# Reading a minibinder interface, variant by variant

The target is ribosome hibernation promoting factor from Verrucomicrobiota.

Target sequence: MKLILSTHNVTLTKAIEDHILSRIDKLEHFDRFAINARVTLEHDHTKVTERAFSCSIRLAVPGPDLFAEDSESDLYAAIDVVSKKIEQQIRKRHNKYKARKHTEASSSKRKRQEAGI

Starting minibinder sequence: SEEERFRMYSRLLKALIDAGDDKGLAKIVDSMDFEFLKGFTLYLSELGTADARIVFENIMIYIADNN

Every structure and outcome here is a computed prediction, not a measurement.

## The hydrophobic contacts of binder helices 3 and 4

Q: Would one expect M60V to bind less well than the starting design, our initial template?

A: Yes, far weaker binding is predicted. Binder Met60, on helix 4, rests against target Tyr97, and with valine the binder has no reliable placement. The shorter, branched side chain probably cannot reach the ring.

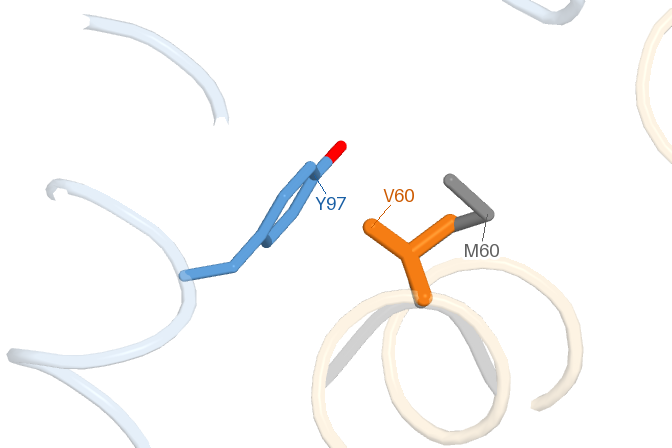
M60V beside target Tyr97, with the old side chain gray, the new one orange and target residues blue. Dashes in these pictures mark polar contacts in a single prediction; the description keeps to bonds found in a majority of the models.

Q: Is it fair to say that K38Q/T41W outperforms the template?

A: No, its predicted binding is much weaker. On helix 3, binder Lys38 touches target Phe33 and hydrogen-bonds to the backbone of target Ala34, while binder Thr41 meets target Phe33 and Pro62. The variant finds no convincing fit. Lost charge, added bulk or both could be responsible.

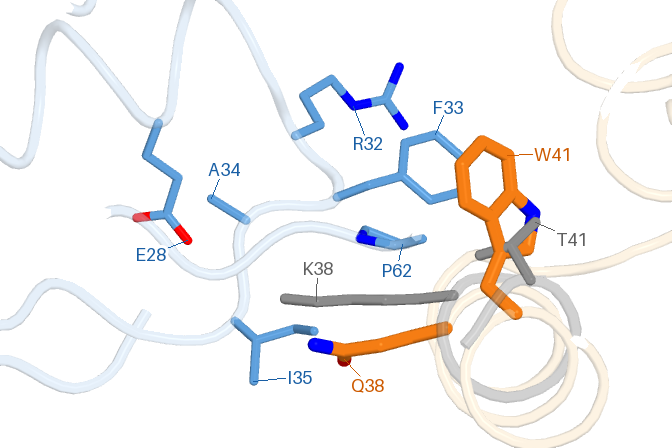
K38Q/T41W overlaid on the earlier pose, near target Phe33, Ala34 and Pro62.

Q: A basic question: what does F34M do to predicted affinity?

A: It reduces it. Binder Phe34, on helix 3, lies against target Arg32 and Phe33, and methionine leaves the docking uncertain. In this arrangement, a flexible chain may substitute poorly for a flat ring.

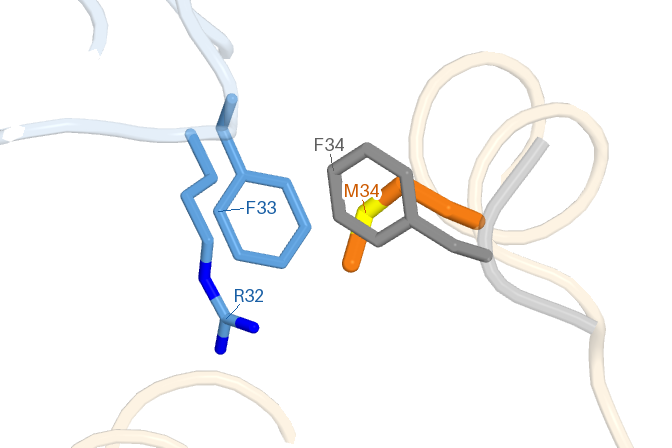
F34M beside target Arg32 and Phe33.

Q: If L37K were made, would you predict a stronger or weaker binder?

A: Much weaker, by prediction. Binder Leu37, on helix 3, also leans on target Phe33, and no dependable complex emerges with lysine. Burying a charge at this hydrophobic contact is probably costly.

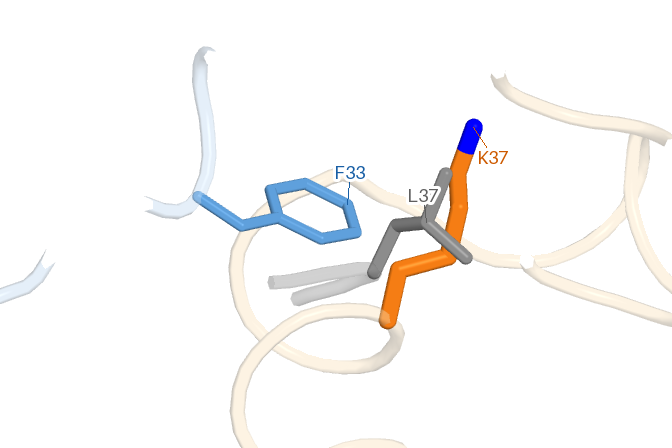
L37K beside target Phe33.

Q: Should we expect L42P to bind less well than the template?

A: Yes, far weaker binding is expected. Binder Leu42 contacts target Ile35, whereas the variant cannot be placed with confidence. Proline lacks a backbone amide hydrogen and probably disrupts the middle of helix 3.

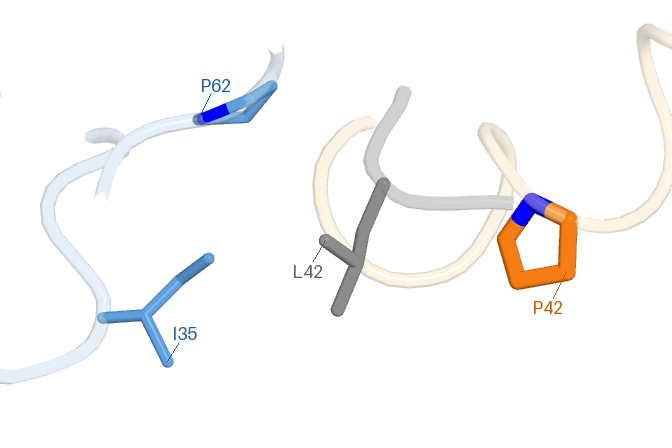
L42P overlaid on the earlier pose, near target Ile35 and Pro62.

Q: Can we say that A19E/T41F outperforms the template?

A: No, it falls far behind in predicted binding. Binder Ala19, on helix 1, only grazes target Arg112, while binder Thr41 sits against target Phe33 and Pro62. The variant has no trustworthy pose. Crowding at position 41 would fit the earlier tryptophan result, but neither aromatic residue is tested alone.

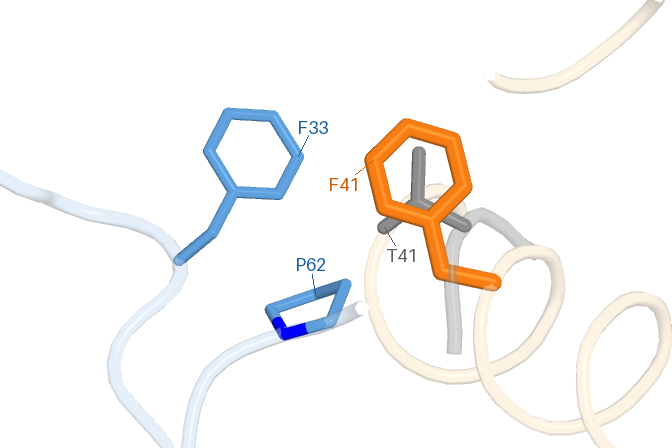
T41F overlaid on the earlier pose, near target Phe33 and Pro62.

Q: What does F34D do to computed affinity for the target?

A: It lowers it. The binder gives up the ring that meets target Arg32 and Phe33, and its placement becomes doubtful. Aspartate could in principle pair with that arginine, but any attraction apparently fails to repay the lost packing.

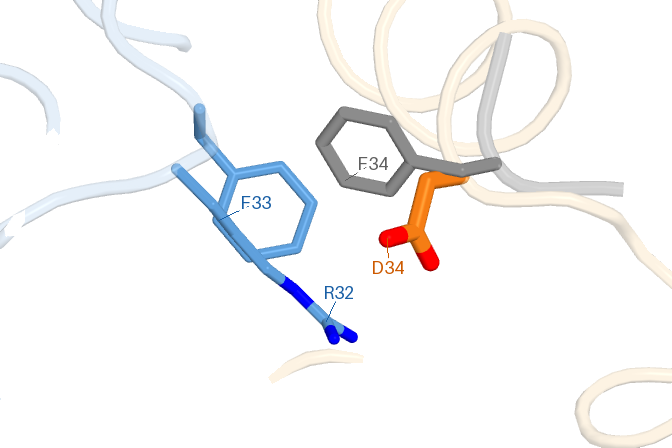
F34D beside target Arg32 and Phe33.

## Around the target's Pro62 loop

Q: With L42W/F56M, is the binder expected to be stronger or weaker?

A: Neither; predicted binding is comparable, so the starting design remains the template. Binder position 42 loses target Ile35 and finds no lasting partner. On helix 4, binder Phe56 rests on target Pro62, whereas Met56 merely brushes target Gly63.

The binder also shifts. Its Ser45 leaves target Pro62, its Leu37 arrives there, and its Lys38 trades target Phe33 and Ala34 for packing and a backbone hydrogen bond at target Val61. These gains may offset the losses.

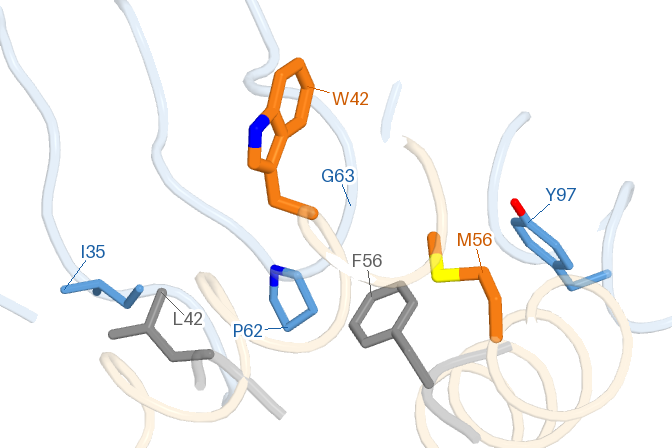
L42W/F56M with target Ile35, Pro62, Gly63 and Tyr97.

Q: Is S45R expected to bind less well than the template?

A: Yes, much weaker binding is predicted. Binder Ser45, on helix 3, sits against target Pro62, and with arginine no clear docking emerges. A large, charged group may be hard to accommodate beside this nonpolar part of the loop.

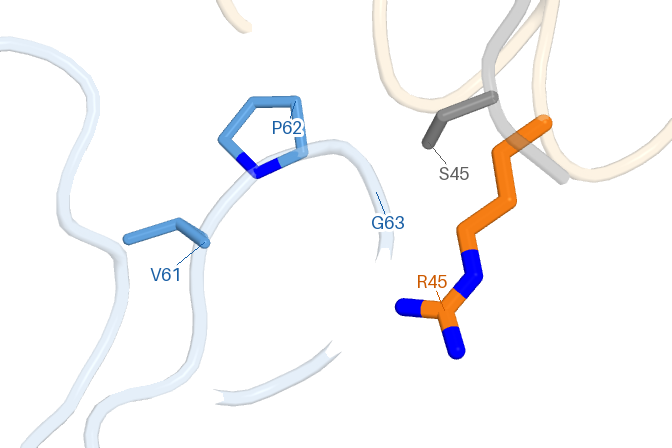
S45R overlaid on the earlier pose, near target Val61, Pro62 and Gly63.

## Binder helix 4 and the target's basic helix

Q: Is it accurate to say that I61M/D65E outperforms the template?

A: Yes, it is predicted to bind better and becomes the template. Like the isoleucine it replaces, binder Met61 contacts target Tyr97, Arg100 and Lys101, but it also reaches target Glu104. Binder Glu65 keeps the aspartate's contact with target Lys101. Longer side chains may suit this surface, though neither change can be credited separately.

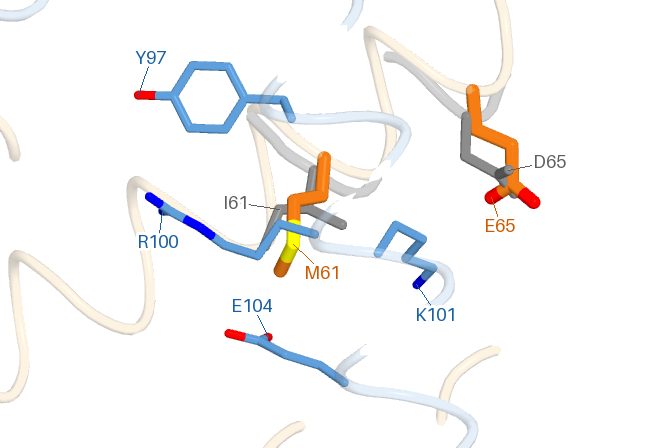
I61M/D65E with target Tyr97, Arg100, Lys101 and Glu104.

Q: Simply put, what does D22E/E57Q do to predicted affinity?

A: It sharply reduces it. Binder Asp22, on helix 2, has no consistent target contact, while binder Glu57, on helix 4, forms a salt bridge with target Arg100. The variant lacks a reliable pose. Removing the charge from that bridge is the likelier cause, although the changes come together.

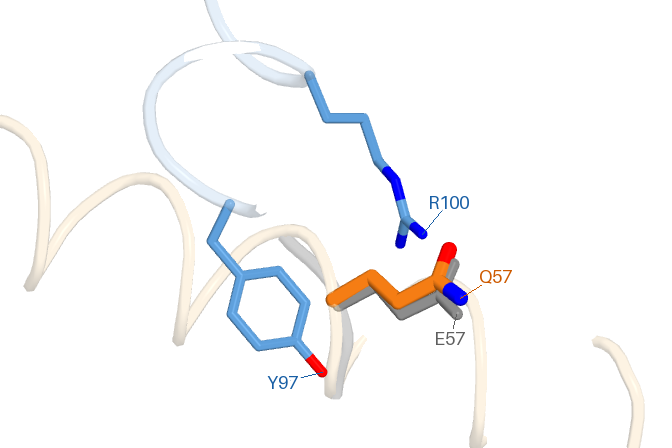
E57Q overlaid on the earlier pose, near target Tyr97 and Arg100.

## Binder helix 3 across the target's loops

Q: If F34P/S45M were made, would predicted binding be stronger or weaker?

A: Far stronger in the prediction, and this variant becomes the template. Binder position 34 moves from target Arg32 and Phe33 to Ile35. Binder position 45 exchanges target Pro62 and a hydrogen bond to the Gly63 backbone for packing against Pro64.

The whole pose shifts. Binder Leu37 gains target Pro62, and binder Thr41 loses target Phe33. Binder Lys38 leaves target Phe33 and Ala34 for Ala60 and the Val61 backbone. Proline is generally easier to accommodate near a helix's start, as here, and methionine suits a nonpolar ring. The new seating may explain the gain, but either change could drive it.

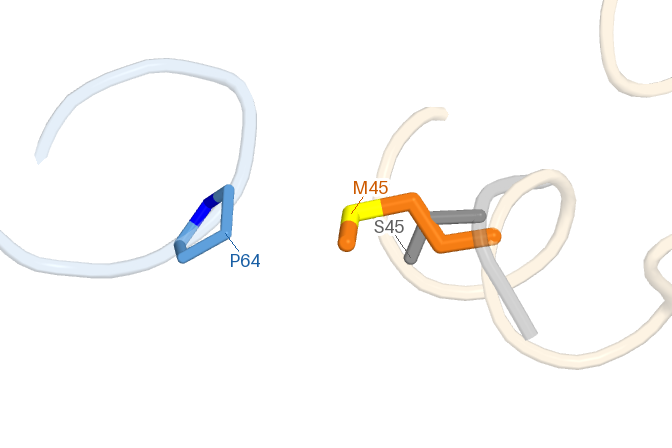
S45M beside target Pro64, with the old binder overlaid on the new pose.

Q: Would you expect K38R/M45L to bind less well than this template?

A: No, comparable binding is expected, and the template stays. Binder Arg38 keeps the lysine's packing against target Ile35, Ala60 and Val61 and its salt bridge with target Asp65, but not its hydrogen bonds to the target's Val61 and Gly63 backbone. Binder Leu45 still covers target Pro64. Preserving charge at one site and hydrophobicity at the other appears sufficient.

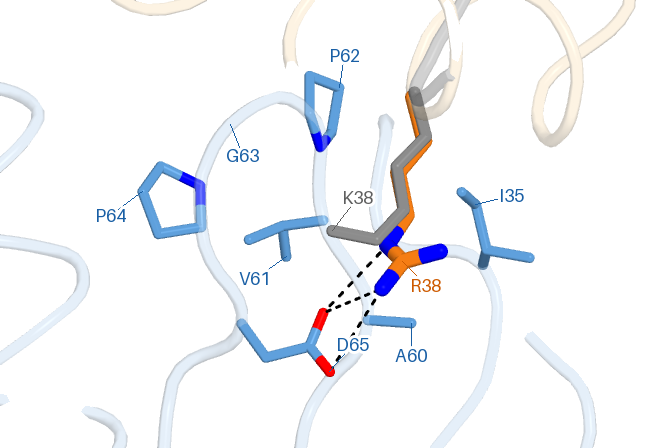
K38R with target Ile35 and the stretch from Ala60 to Asp65.

Q: Would it be fair to say that P34N outperforms the template?

A: Yes, modelled binding improves, and the change enters the template. Binder Asn34 retains the proline's contact with target Ile35, adds packing against target Phe33, and hydrogen-bonds to the backbone of target Arg32 and Phe33. Elsewhere, binder Asn67 gains target Phe33 and binder Leu42 loses target Gly63. The small, neutral amide probably helps by satisfying exposed backbone groups.

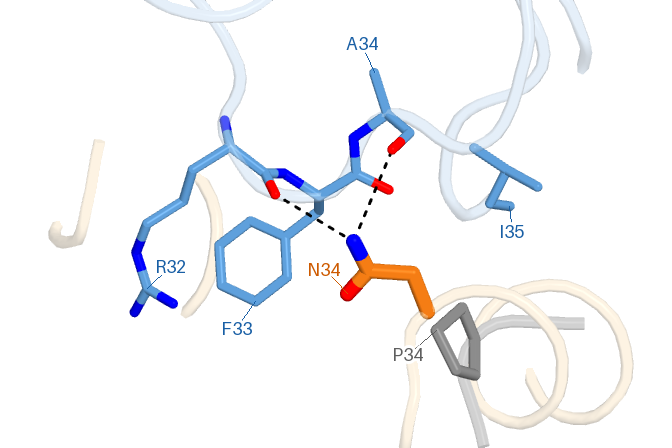
P34N with target Arg32, Phe33, Ala34 and Ile35.

## Binder positions 34, 38 and 60

Q: What, then, does N34F/M60F do to computed affinity?

A: It greatly reduces it, leaving no credible pose. Phenylalanine cannot reproduce the side-chain hydrogen bonds of binder Asn34, and may fit poorly where binder Met60 nestles among target Pro62, Arg93 and Tyr97. This variant cannot separate the two effects.

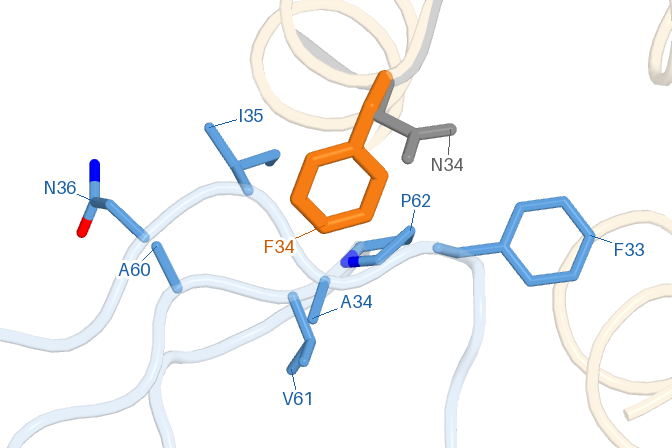
N34F overlaid on the earlier pose, near target Phe33, Ile35 and Pro62.

Q: Is K38L expected to give a stronger or weaker binder?

A: A far weaker one, according to the prediction. Binder Leu38 still touches target Ile35 and Pro62, but loses target Ala60 and Val61, the backbone hydrogen bonds and the salt bridge with target Asp65. Binder Asn34 also loses its hydrogen bond to target Phe33. Since the arginine variant holds its ground, a long, positive side chain seems to matter here.

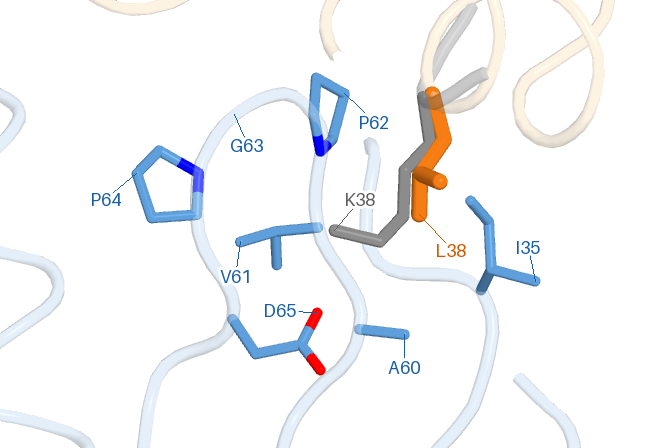
K38L with target Ile35 and the stretch from Ala60 to Asp65.

Q: Would one expect N34P/M60F to bind less well than the template?

A: Yes, much weaker binding is predicted. Binder Pro34 loses the asparagine's hydrogen bonds and only skims target Phe33 and Ile35. Binder Phe60 keeps the methionine's neighbors, target Pro62, Arg93 and Tyr97.

Elsewhere, binder Glu65 gains a salt bridge with target Lys101, but binder Glu57 approaches the like-charged target Glu104. Binder Met61, Asn66 and Asn67 lose target Arg100, Arg32 and Asp31, respectively. The drop exceeds the earlier gain from P34N, suggesting that the rigid ring adds a cost.

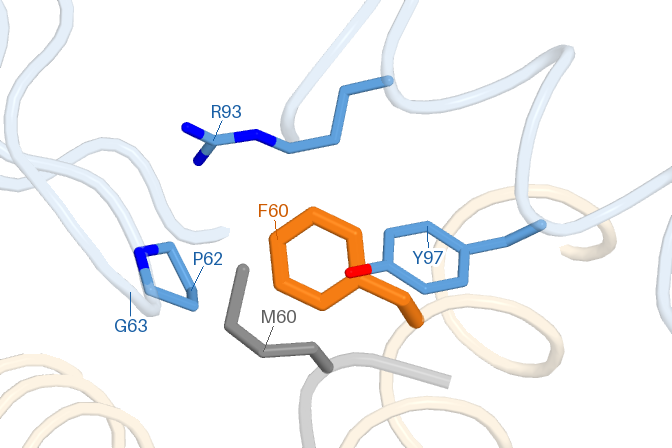
M60F with target Pro62, Gly63, Arg93 and Tyr97.

Q: Can one say that N34P/M60Y outperforms the template?

A: No, its modelled binding is far weaker. Binder Tyr60 keeps the same packing partners and adds hydrogen bonds to target Arg93 and the backbone of target Pro62 and Gly63. However, binder Pro34 gives up the asparagine's bonds and scarcely reaches target Ile35, while binder Asn66 and Asn67 lose target Arg32 and Phe33, respectively. With new packing from binder Val29 and Leu42 as well, the contacts do not fully explain so large a drop.

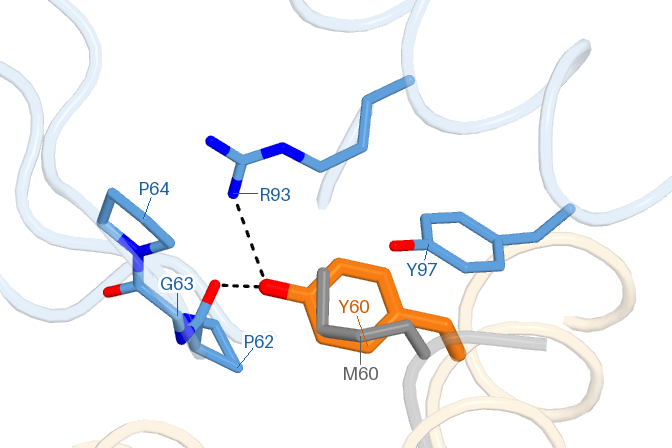
M60Y with target Pro62, Gly63, Pro64, Arg93 and Tyr97.

## The interface as a whole

The best design is the template that emerges from P34N. It carries F34N/S45M/I61M/D65E relative to the start and is predicted to bind far better, with a confidently modelled interface.

Final sequence: SEEERFRMYSRLLKALIDAGDDKGLAKIVDSMDNEFLKGFTLYLMELGTADARIVFENIMMYIAENN

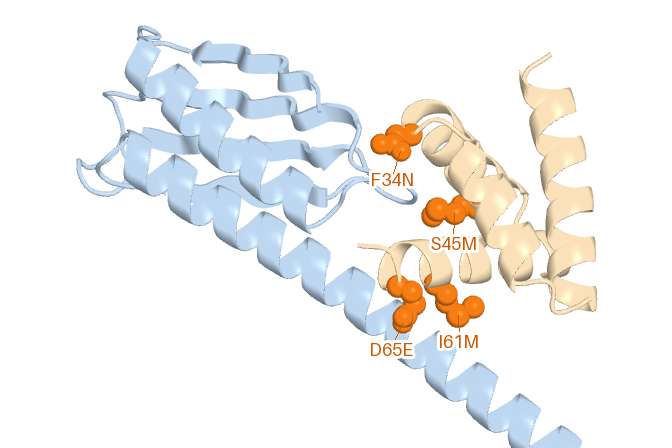
The final complex, with the target pale blue, the binder pale orange and side chains that differ from the start as orange spheres.

On binder helix 3, the predictions favor asparagine at 34, bonding to the backbone of target Arg32 and Phe33, and a long, positive side chain at 38, reaching target Asp65. They also favor leucine at 37 against target Phe33 and Pro62, and probably a small residue at 41 and methionine or leucine at 45 over target Pro64.

On binder helix 4, they favor methionine at 60, among target Pro62, Arg93 and Tyr97. Paired changes also support glutamate at 57 facing target Arg100, and methionine at 61 with glutamate at 65 near target Lys101.

The predictions argue against putting a positive charge at binder positions 37 or 45, proline at 42, leucine at 38 or valine at 60. Less directly, they disfavor aromatic rings at 41 or 60 and a neutral residue at 57. Added contacts alone do not ensure better predicted binding, so judge each change by what happens across the whole interface.